Student: What surface does this minibinder cover on its target, a bacterial MmcQ/YjbR family DNA-binding protein?

Target: MITPDDFRRLALALPQAVEGAHMGTVDFRCGKIFATLGNPDGAWAMVKLTPDQQEMRVAAEPEIFTPVPGGWGRGGATRLRLAACDEATARGALLDAWRNVAPKKLLGANV

Starting binder: SAREFAREMRRLQREARRTGEWDFDDSFMVLYAAATRAAADMGPEERRELARLYRELEREIEETDRELRAAQ

The two are predicted to dock like this:
């Protein structure tokens, strides 16, 4: 299990990740939002995965990962249950999500 | 309340359109996260109203996205 604060720390450790908030909900962005936190009651986080990444993670760990209902879930938006997740799994999911939105310069640059 | 949620979400959407910084993925991320957080404090009747408003907002965002892509 990880806490909401653990998830926050892991998200902010990614290059150029910044924290924001909209309507009382915490989000993490690298230009674009790749994750949110605190939904509901801090029991779940959300990560912006591709459909392929979502399928793999949901199939492998259905206790942790569940698609968001509706069109965004079909596009890859995925819920992460903090109580069932460990730090390594959360780190990997956050890295995937961050890579999906990060500017190409950040991904391809070996600086 | 559900109505306050919808009003605030529409305000954010209008501002994003006006500034030209509309990002539809970000809008859906915020919409879903905010709706589920709001629902935690609601009774059954208000949750049903929220669900209707959520679907309406989701549809509006999808329509706007299609219109902008069609216009290139």
């Amino acid at each position: 299990m990880i806490t909401p604060d653990d998830f926050r720390r892991l998200a902010l450790a990614l290059p150029q990740a910044v924290e924001g908030a909209h309507m009382g909900t915490v989000d993490f962005r690298c230009g674009k939002i790749f994750a949110t936190l605190g939904n509901p009651d801090g029991a779940w986080a959300m990560v912006k995965l591709t459909p392929d990444q979502q399928e793999m993670r949901v199939a492998a760990e259905p206790e942790i990962f569940t698609p968001v209902p509706g069109g965004w879930g079909r596009g890859g938006a995925t819920r992460l249950r903090l109580a069932a997740c460990d730090e390594a799994t959360a780190r990997g999911a956050l890295l995937d999500a961050w890579r999906n939105v990060a500017p190409k310069k950040l991904l391809g640059a070996n600086v | 309340s559900a109505r306050e949620f919808a009003r605030e979400m529409r305000r954010l959407q209008r501002e994003a359109r006006r500034t030209g910084e509309w990002d539809f993925d970000d809008s859906f991320m915020v919409l879903y996260a905010a709706a589920t957080r709001a629902a935690a404090d609601m009774g059954p009747e208000e949750r049903r109203e929220l669900a209707r408003l959520y679907r309406e907002l989701e549809r509006e965002i999808e329509e706007t996205d299609r219109e902008l892509r069609a216009a290139q």

Tutor: It covers several strands, neighbouring loops and a tryptophan on a helix, mostly using its own second helix. Every structure and outcome here comes from computation rather than from an experiment.

Student: Do D23Q, F28M and R37Y bring stronger predicted binding than the starting design's?

Tutor: No, predicted binding weakens. Originally, binder Asp23 forms a salt bridge with target Lys32, Phe28 rests against target Trp72, and Arg37 hydrogen-bonds to the target's Gly24 backbone. The variant has no reliable placement, and no single change can be blamed.

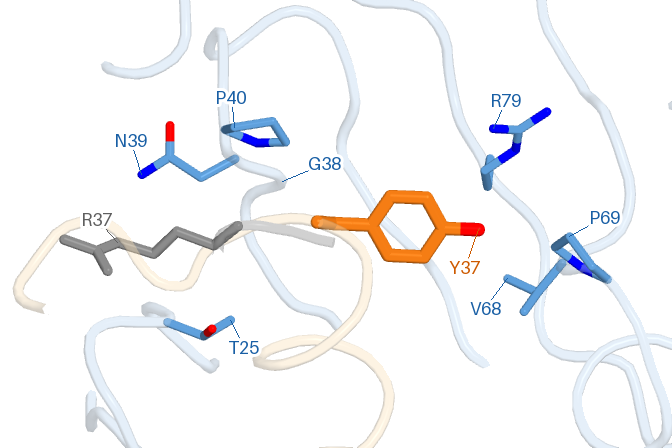
R37Y near target Thr25, Asn39 and Pro40, with the old side chain gray, the new one orange and target residues blue. Dashes in these pictures mark polar contacts in a single prediction; the text goes by what most predictions agree on, which may be fewer bonds.

Student: Do F5I and M29L make a better predicted binder?

Tutor: No, a worse one. Binder Phe5 meets target Met23, while Met29 lies across target Ile33, Ala35, Thr36, Met46 and Lys48. Branched replacements may fit less well, though their positions are uncertain.

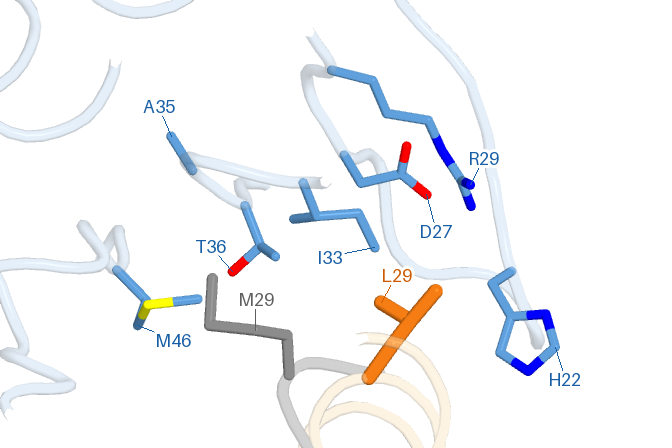
M29L with target Ile33, Ala35, Thr36 and Met46.

Student: Is F24A deleterious to modelled binding?

Tutor: No, it is predicted to be highly advantageous, and this variant becomes the current lead. In binder helix 2, Phe24 has no stable target contact, and Ala24 only grazes target Trp72. Contacts don't explain the gain; perhaps removing bulk lets the helix settle better.

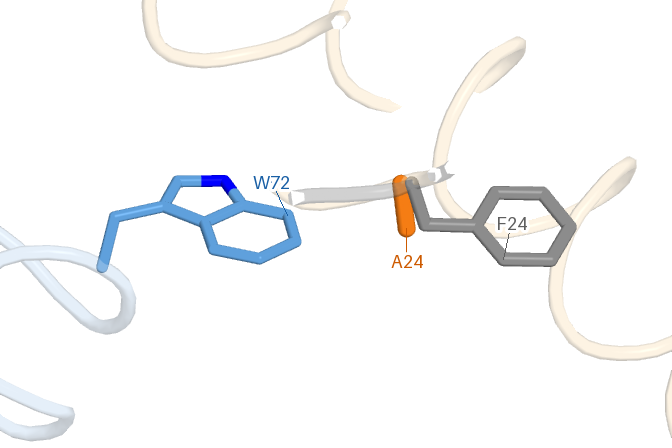
F24A beside target Trp72.

Student: After F5D and A33Y, is the binder expected to attach better?

Tutor: No, far less well, with no dependable pose. Binder Phe5 touches target Met23, and Ala33 sits against target Thr25. A charge may suit the methionine poorly, or tyrosine may crowd the strands.

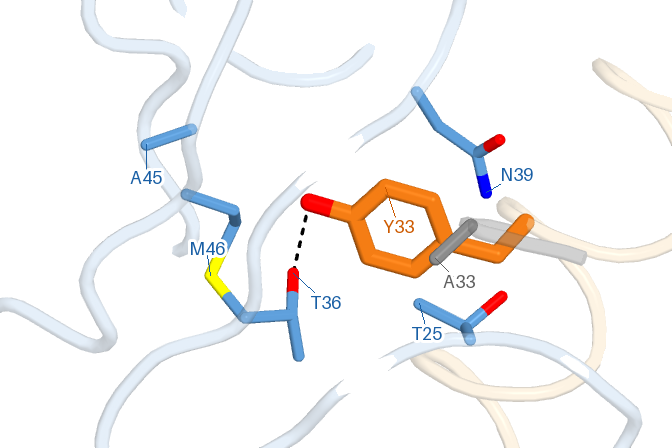
A33Y with target Thr25, Thr36 and Met46.

Student: True or false: D23W costs some predicted binding.

Tutor: True, a great deal is lost. The binder's loop gives up its salt bridge from Asp23 to target Lys32. Tryptophan's placement is unclear, but this lone change suggests that a small acidic side chain matters here.

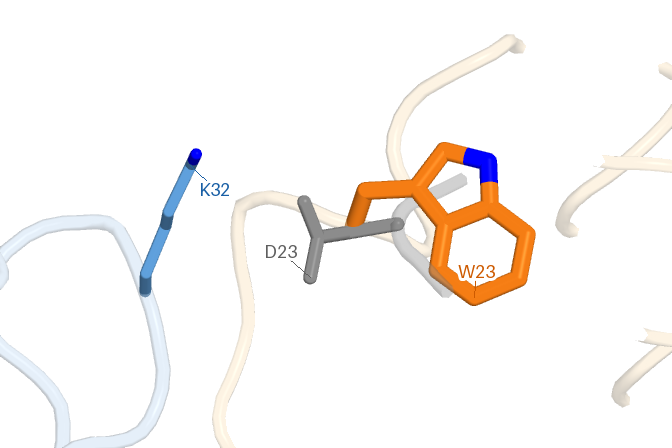
D23W near target Lys32, with the variant laid onto the earlier design's pose.

Student: Do V30L and A33Q strengthen computed binding over the current lead's?

Tutor: No, it weakens. Binder Leu30 touches target His22, as valine does. Gln33 keeps alanine's contact with target Thr25, reaches target Met46 and hydrogen-bonds to target Thr36. These added contacts don't explain the loss, although crowding is possible.

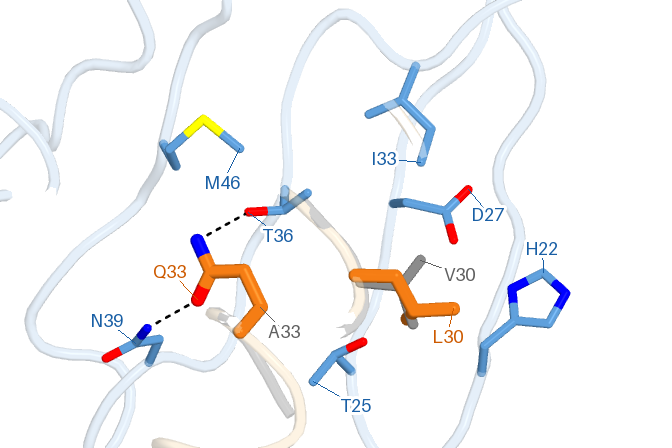
A33Q and V30L with target His22, Thr25, Thr36 and Met46.

Student: Do D23W, D26T and T36W improve the binder in the predictions?

Tutor: No, they make it much worse, leaving its pose unresolved. Binder Asp23 and Asp26 pair with target Lys32 and Arg29, and binder Thr36 touches target Pro40. Removing both acids probably spoils the match to that positive patch.

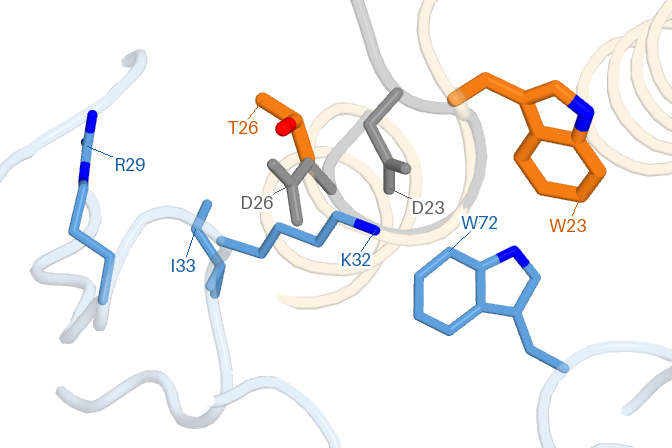
D26T and D23W with target Arg29, Lys32 and Ile33.

Student: Are D41R and E58M predicted to harm binding?

Tutor: No, they help, and both enter the current lead. Binder Asp41 has no lasting contact, whereas Arg41 brushes target Pro40. In binder helix 3, Glu58 scarcely reaches target Trp72, but Met58 packs against it. Methionine plausibly suits that ring, though either change could be responsible.

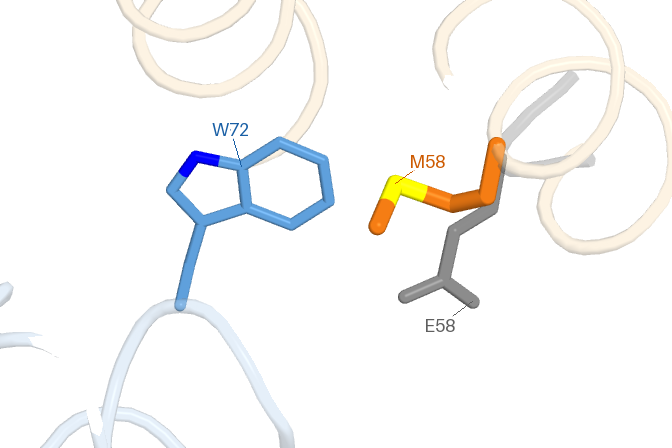
E58M beside target Trp72.

Student: With M9L, R37G and E62S, is modelled attachment better than before?

Tutor: No, it is far poorer. Binder Leu9 keeps the contact with target Met23, but Gly37 loses arginine's hydrogen bond to target Gly24 and most of its packing. Binder Ser62 hardly reaches target Trp72, which Glu62 lies against. Lost coverage may contribute, and glycine may also loosen the helix.

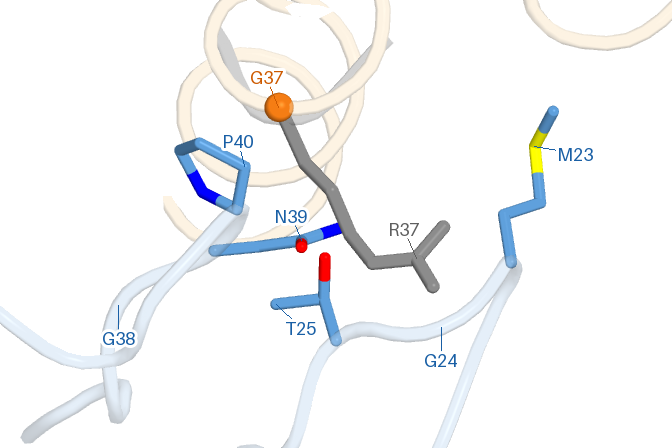
R37G with target Gly24, Thr25, Asn39 and Pro40.

Student: True or false: V30I, R37N and E62R sacrifice predicted binding.

Tutor: False; it improves, making this variant the current lead. Binder Ile30 keeps target His22 and adds target Ile33. Asn37 exchanges arginine's backbone hydrogen bond at target Gly24 for one at target Asp41, which also gains a salt bridge from binder Arg41. Binder Arg62 still meets target Trp72. The credit belongs to the combination.

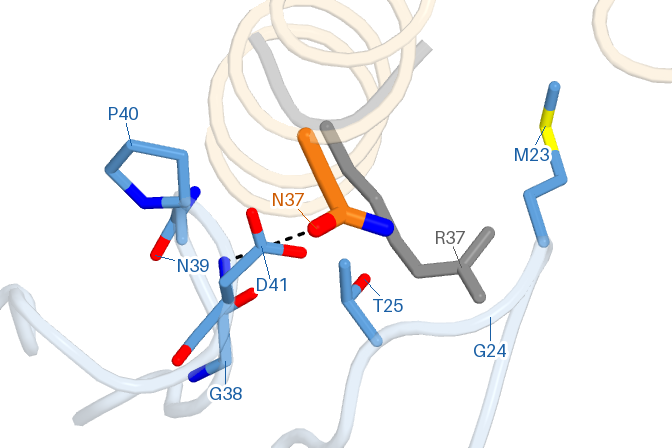
R37N with target Gly24, Thr25 and Asp41.

Student: Does L12F bring stronger binding in the model?

Tutor: No, modelled binding weakens sharply. Leu12, in binder helix 1, touches target His22 and Met23; phenylalanine retains only His22. Binder Phe28 also loses target Ala77, and binder Arg41 its salt bridge, suggesting that the larger ring shifts the binder.

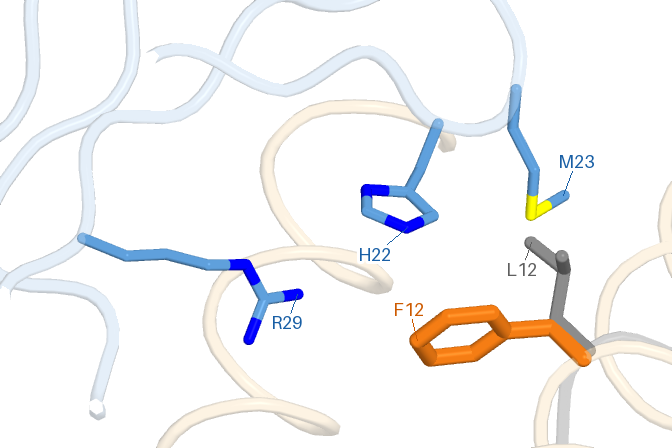
L12F with target His22, Met23 and Arg29.

Student: Do M9I and Y32W make a better binder, as computed?

Tutor: No, a far worse one. Binder Ile9 still meets target Met23. Trp32 keeps tyrosine's contacts with target Met46, Val68 and Arg79 but loses Pro69, and binder Arg41's salt bridge disappears. Tyrosine may fit better, though isoleucine's branching could also matter.

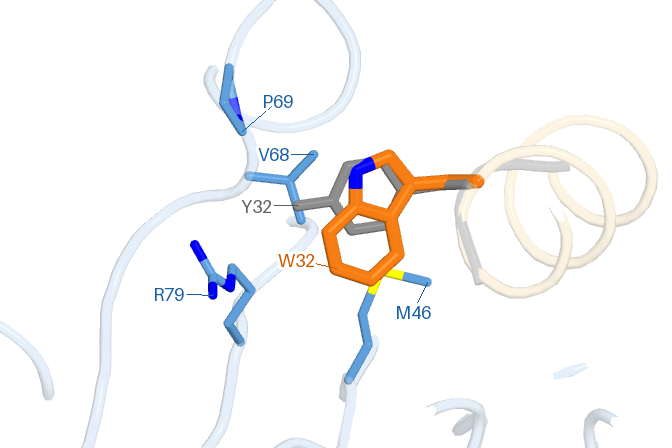
Y32W with target Met46, Val68, Pro69 and Arg79.

Student: Are D23Y and I61N deleterious to predicted binding?

Tutor: Yes, severely, and no trustworthy pose emerges. The binder loses the acid facing target Lys32 and a hydrophobic side chain against target Trp72. This agrees with D23W, although either change may contribute.

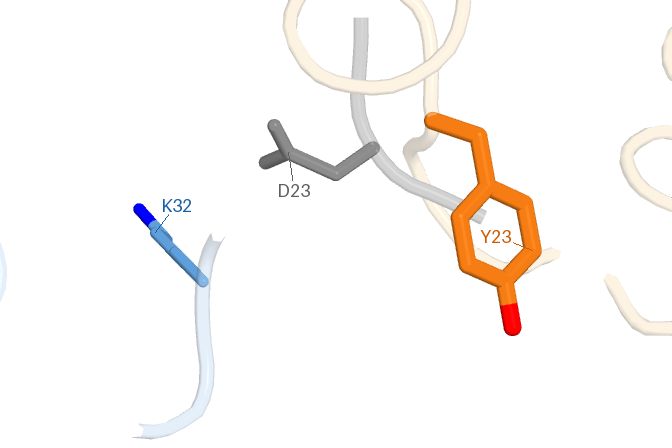
D23Y near target Lys32.

Student: After M9F and N37R, is the binder expected to hold on better?

Tutor: No, about as before, so the current lead stays. Binder Phe9 meets target Met23 as methionine does, and Arg37 bonds to the backbone of target Gly24 instead of Asp41. The alternatives may be equivalent, or their effects may cancel.

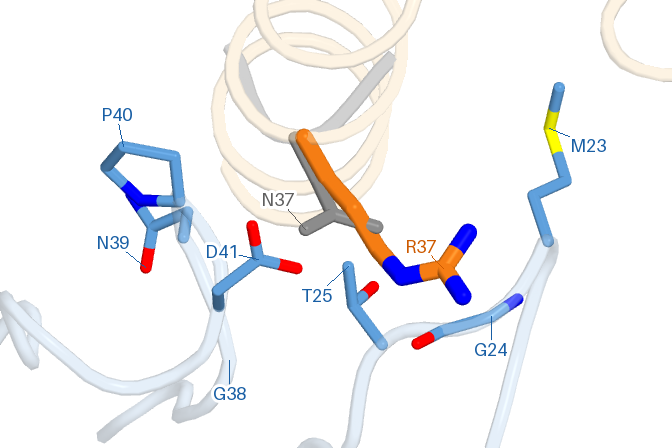
N37R with target Gly24, Thr25 and Asp41.

Student: True or false: D25Y, N37E and R41W reduce computed binding.

Tutor: True, greatly. Binder Tyr25 gains a hydrogen bond to the target's Ala77 backbone but forfeits aspartate's salt bridge to target Lys48. Binder Glu37 and Trp41 lose the links to target Asp41, and binder Tyr32 leaves target Pro69 and Arg79. Poorer charge matching is a likely cause.

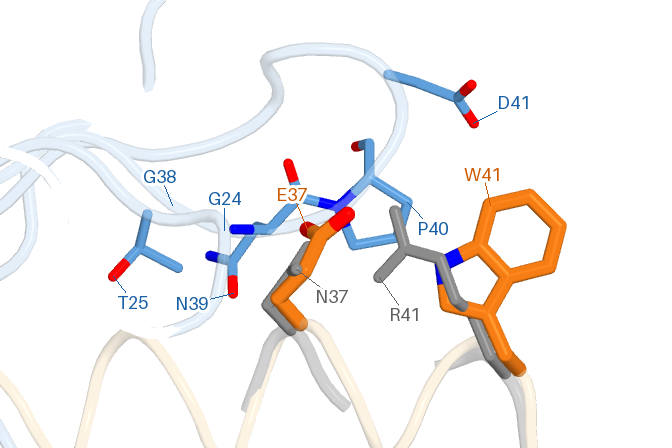
N37E and R41W with target Thr25, Pro40 and Asp41.

Student: Do F28V and T36E give stronger predicted binding?

Tutor: No, much weaker. Binder Phe28 spans target Met46, Val68, Trp72 and Ala77; valine reaches only Trp72, which binder Met58 and Ile61 no longer touch. Binder Glu36 trades threonine's hydrogen bond to target Asn39 for a salt bridge to target Arg79, while binder Arg41 loses its own. The new pairing apparently cannot offset the losses.

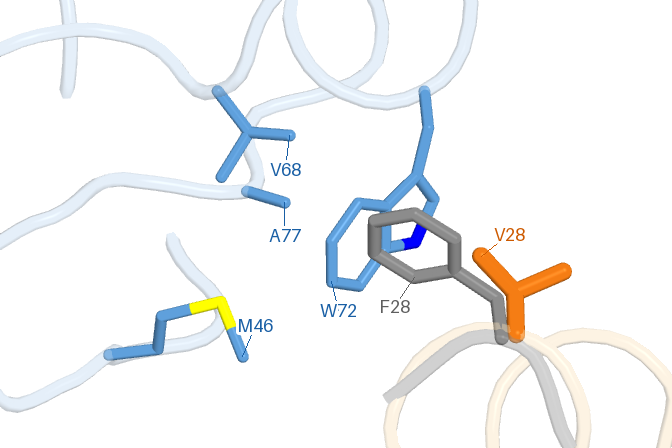
F28V with target Met46, Val68, Trp72 and Ala77.

Student: Which design ranks best overall?

Tutor: The one carrying F24A, V30I, R37N, D41R, E58M and E62R, predicted to bind far better than the start: SAREFAREMRRLQREARRTGEWDADDSFMILYAAATNAAARMGPEERRELARLYRELMREIRETDRELRAAQ

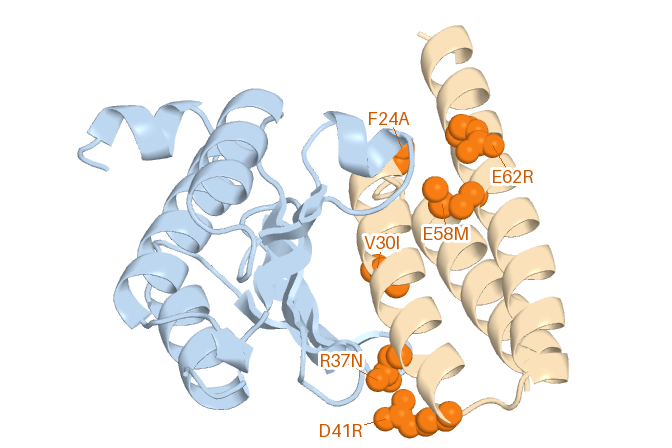
The final complex, with the target pale blue, the binder pale orange and side chains differing from the start as orange spheres.

Student: What does this target want from a binder?

Tutor: The predictions favor a hydrophobic centre, with binder Phe28, Met29, Ile30 and Tyr32 covering the surface around target Ile33, Met46 and Val68. On the flanks, binder Phe5, Met9 and Leu12 meet target Met23, while binder Met58, Ile61 and Arg62 meet target Trp72.

They also favor matched charges: binder Asp23, Asp25, Asp26 and Arg41 opposite target Lys32, Lys48, Arg29 and Asp41, respectively. Binder position 37 appears to suit asparagine or arginine, both able to hydrogen-bond to the target's backbone.

Single changes argue against phenylalanine at binder positions 12 and 24, and tryptophan at 23. Combined changes suggest, less firmly, keeping binder Ala33 small and avoiding valine at 28 or glycine at 37.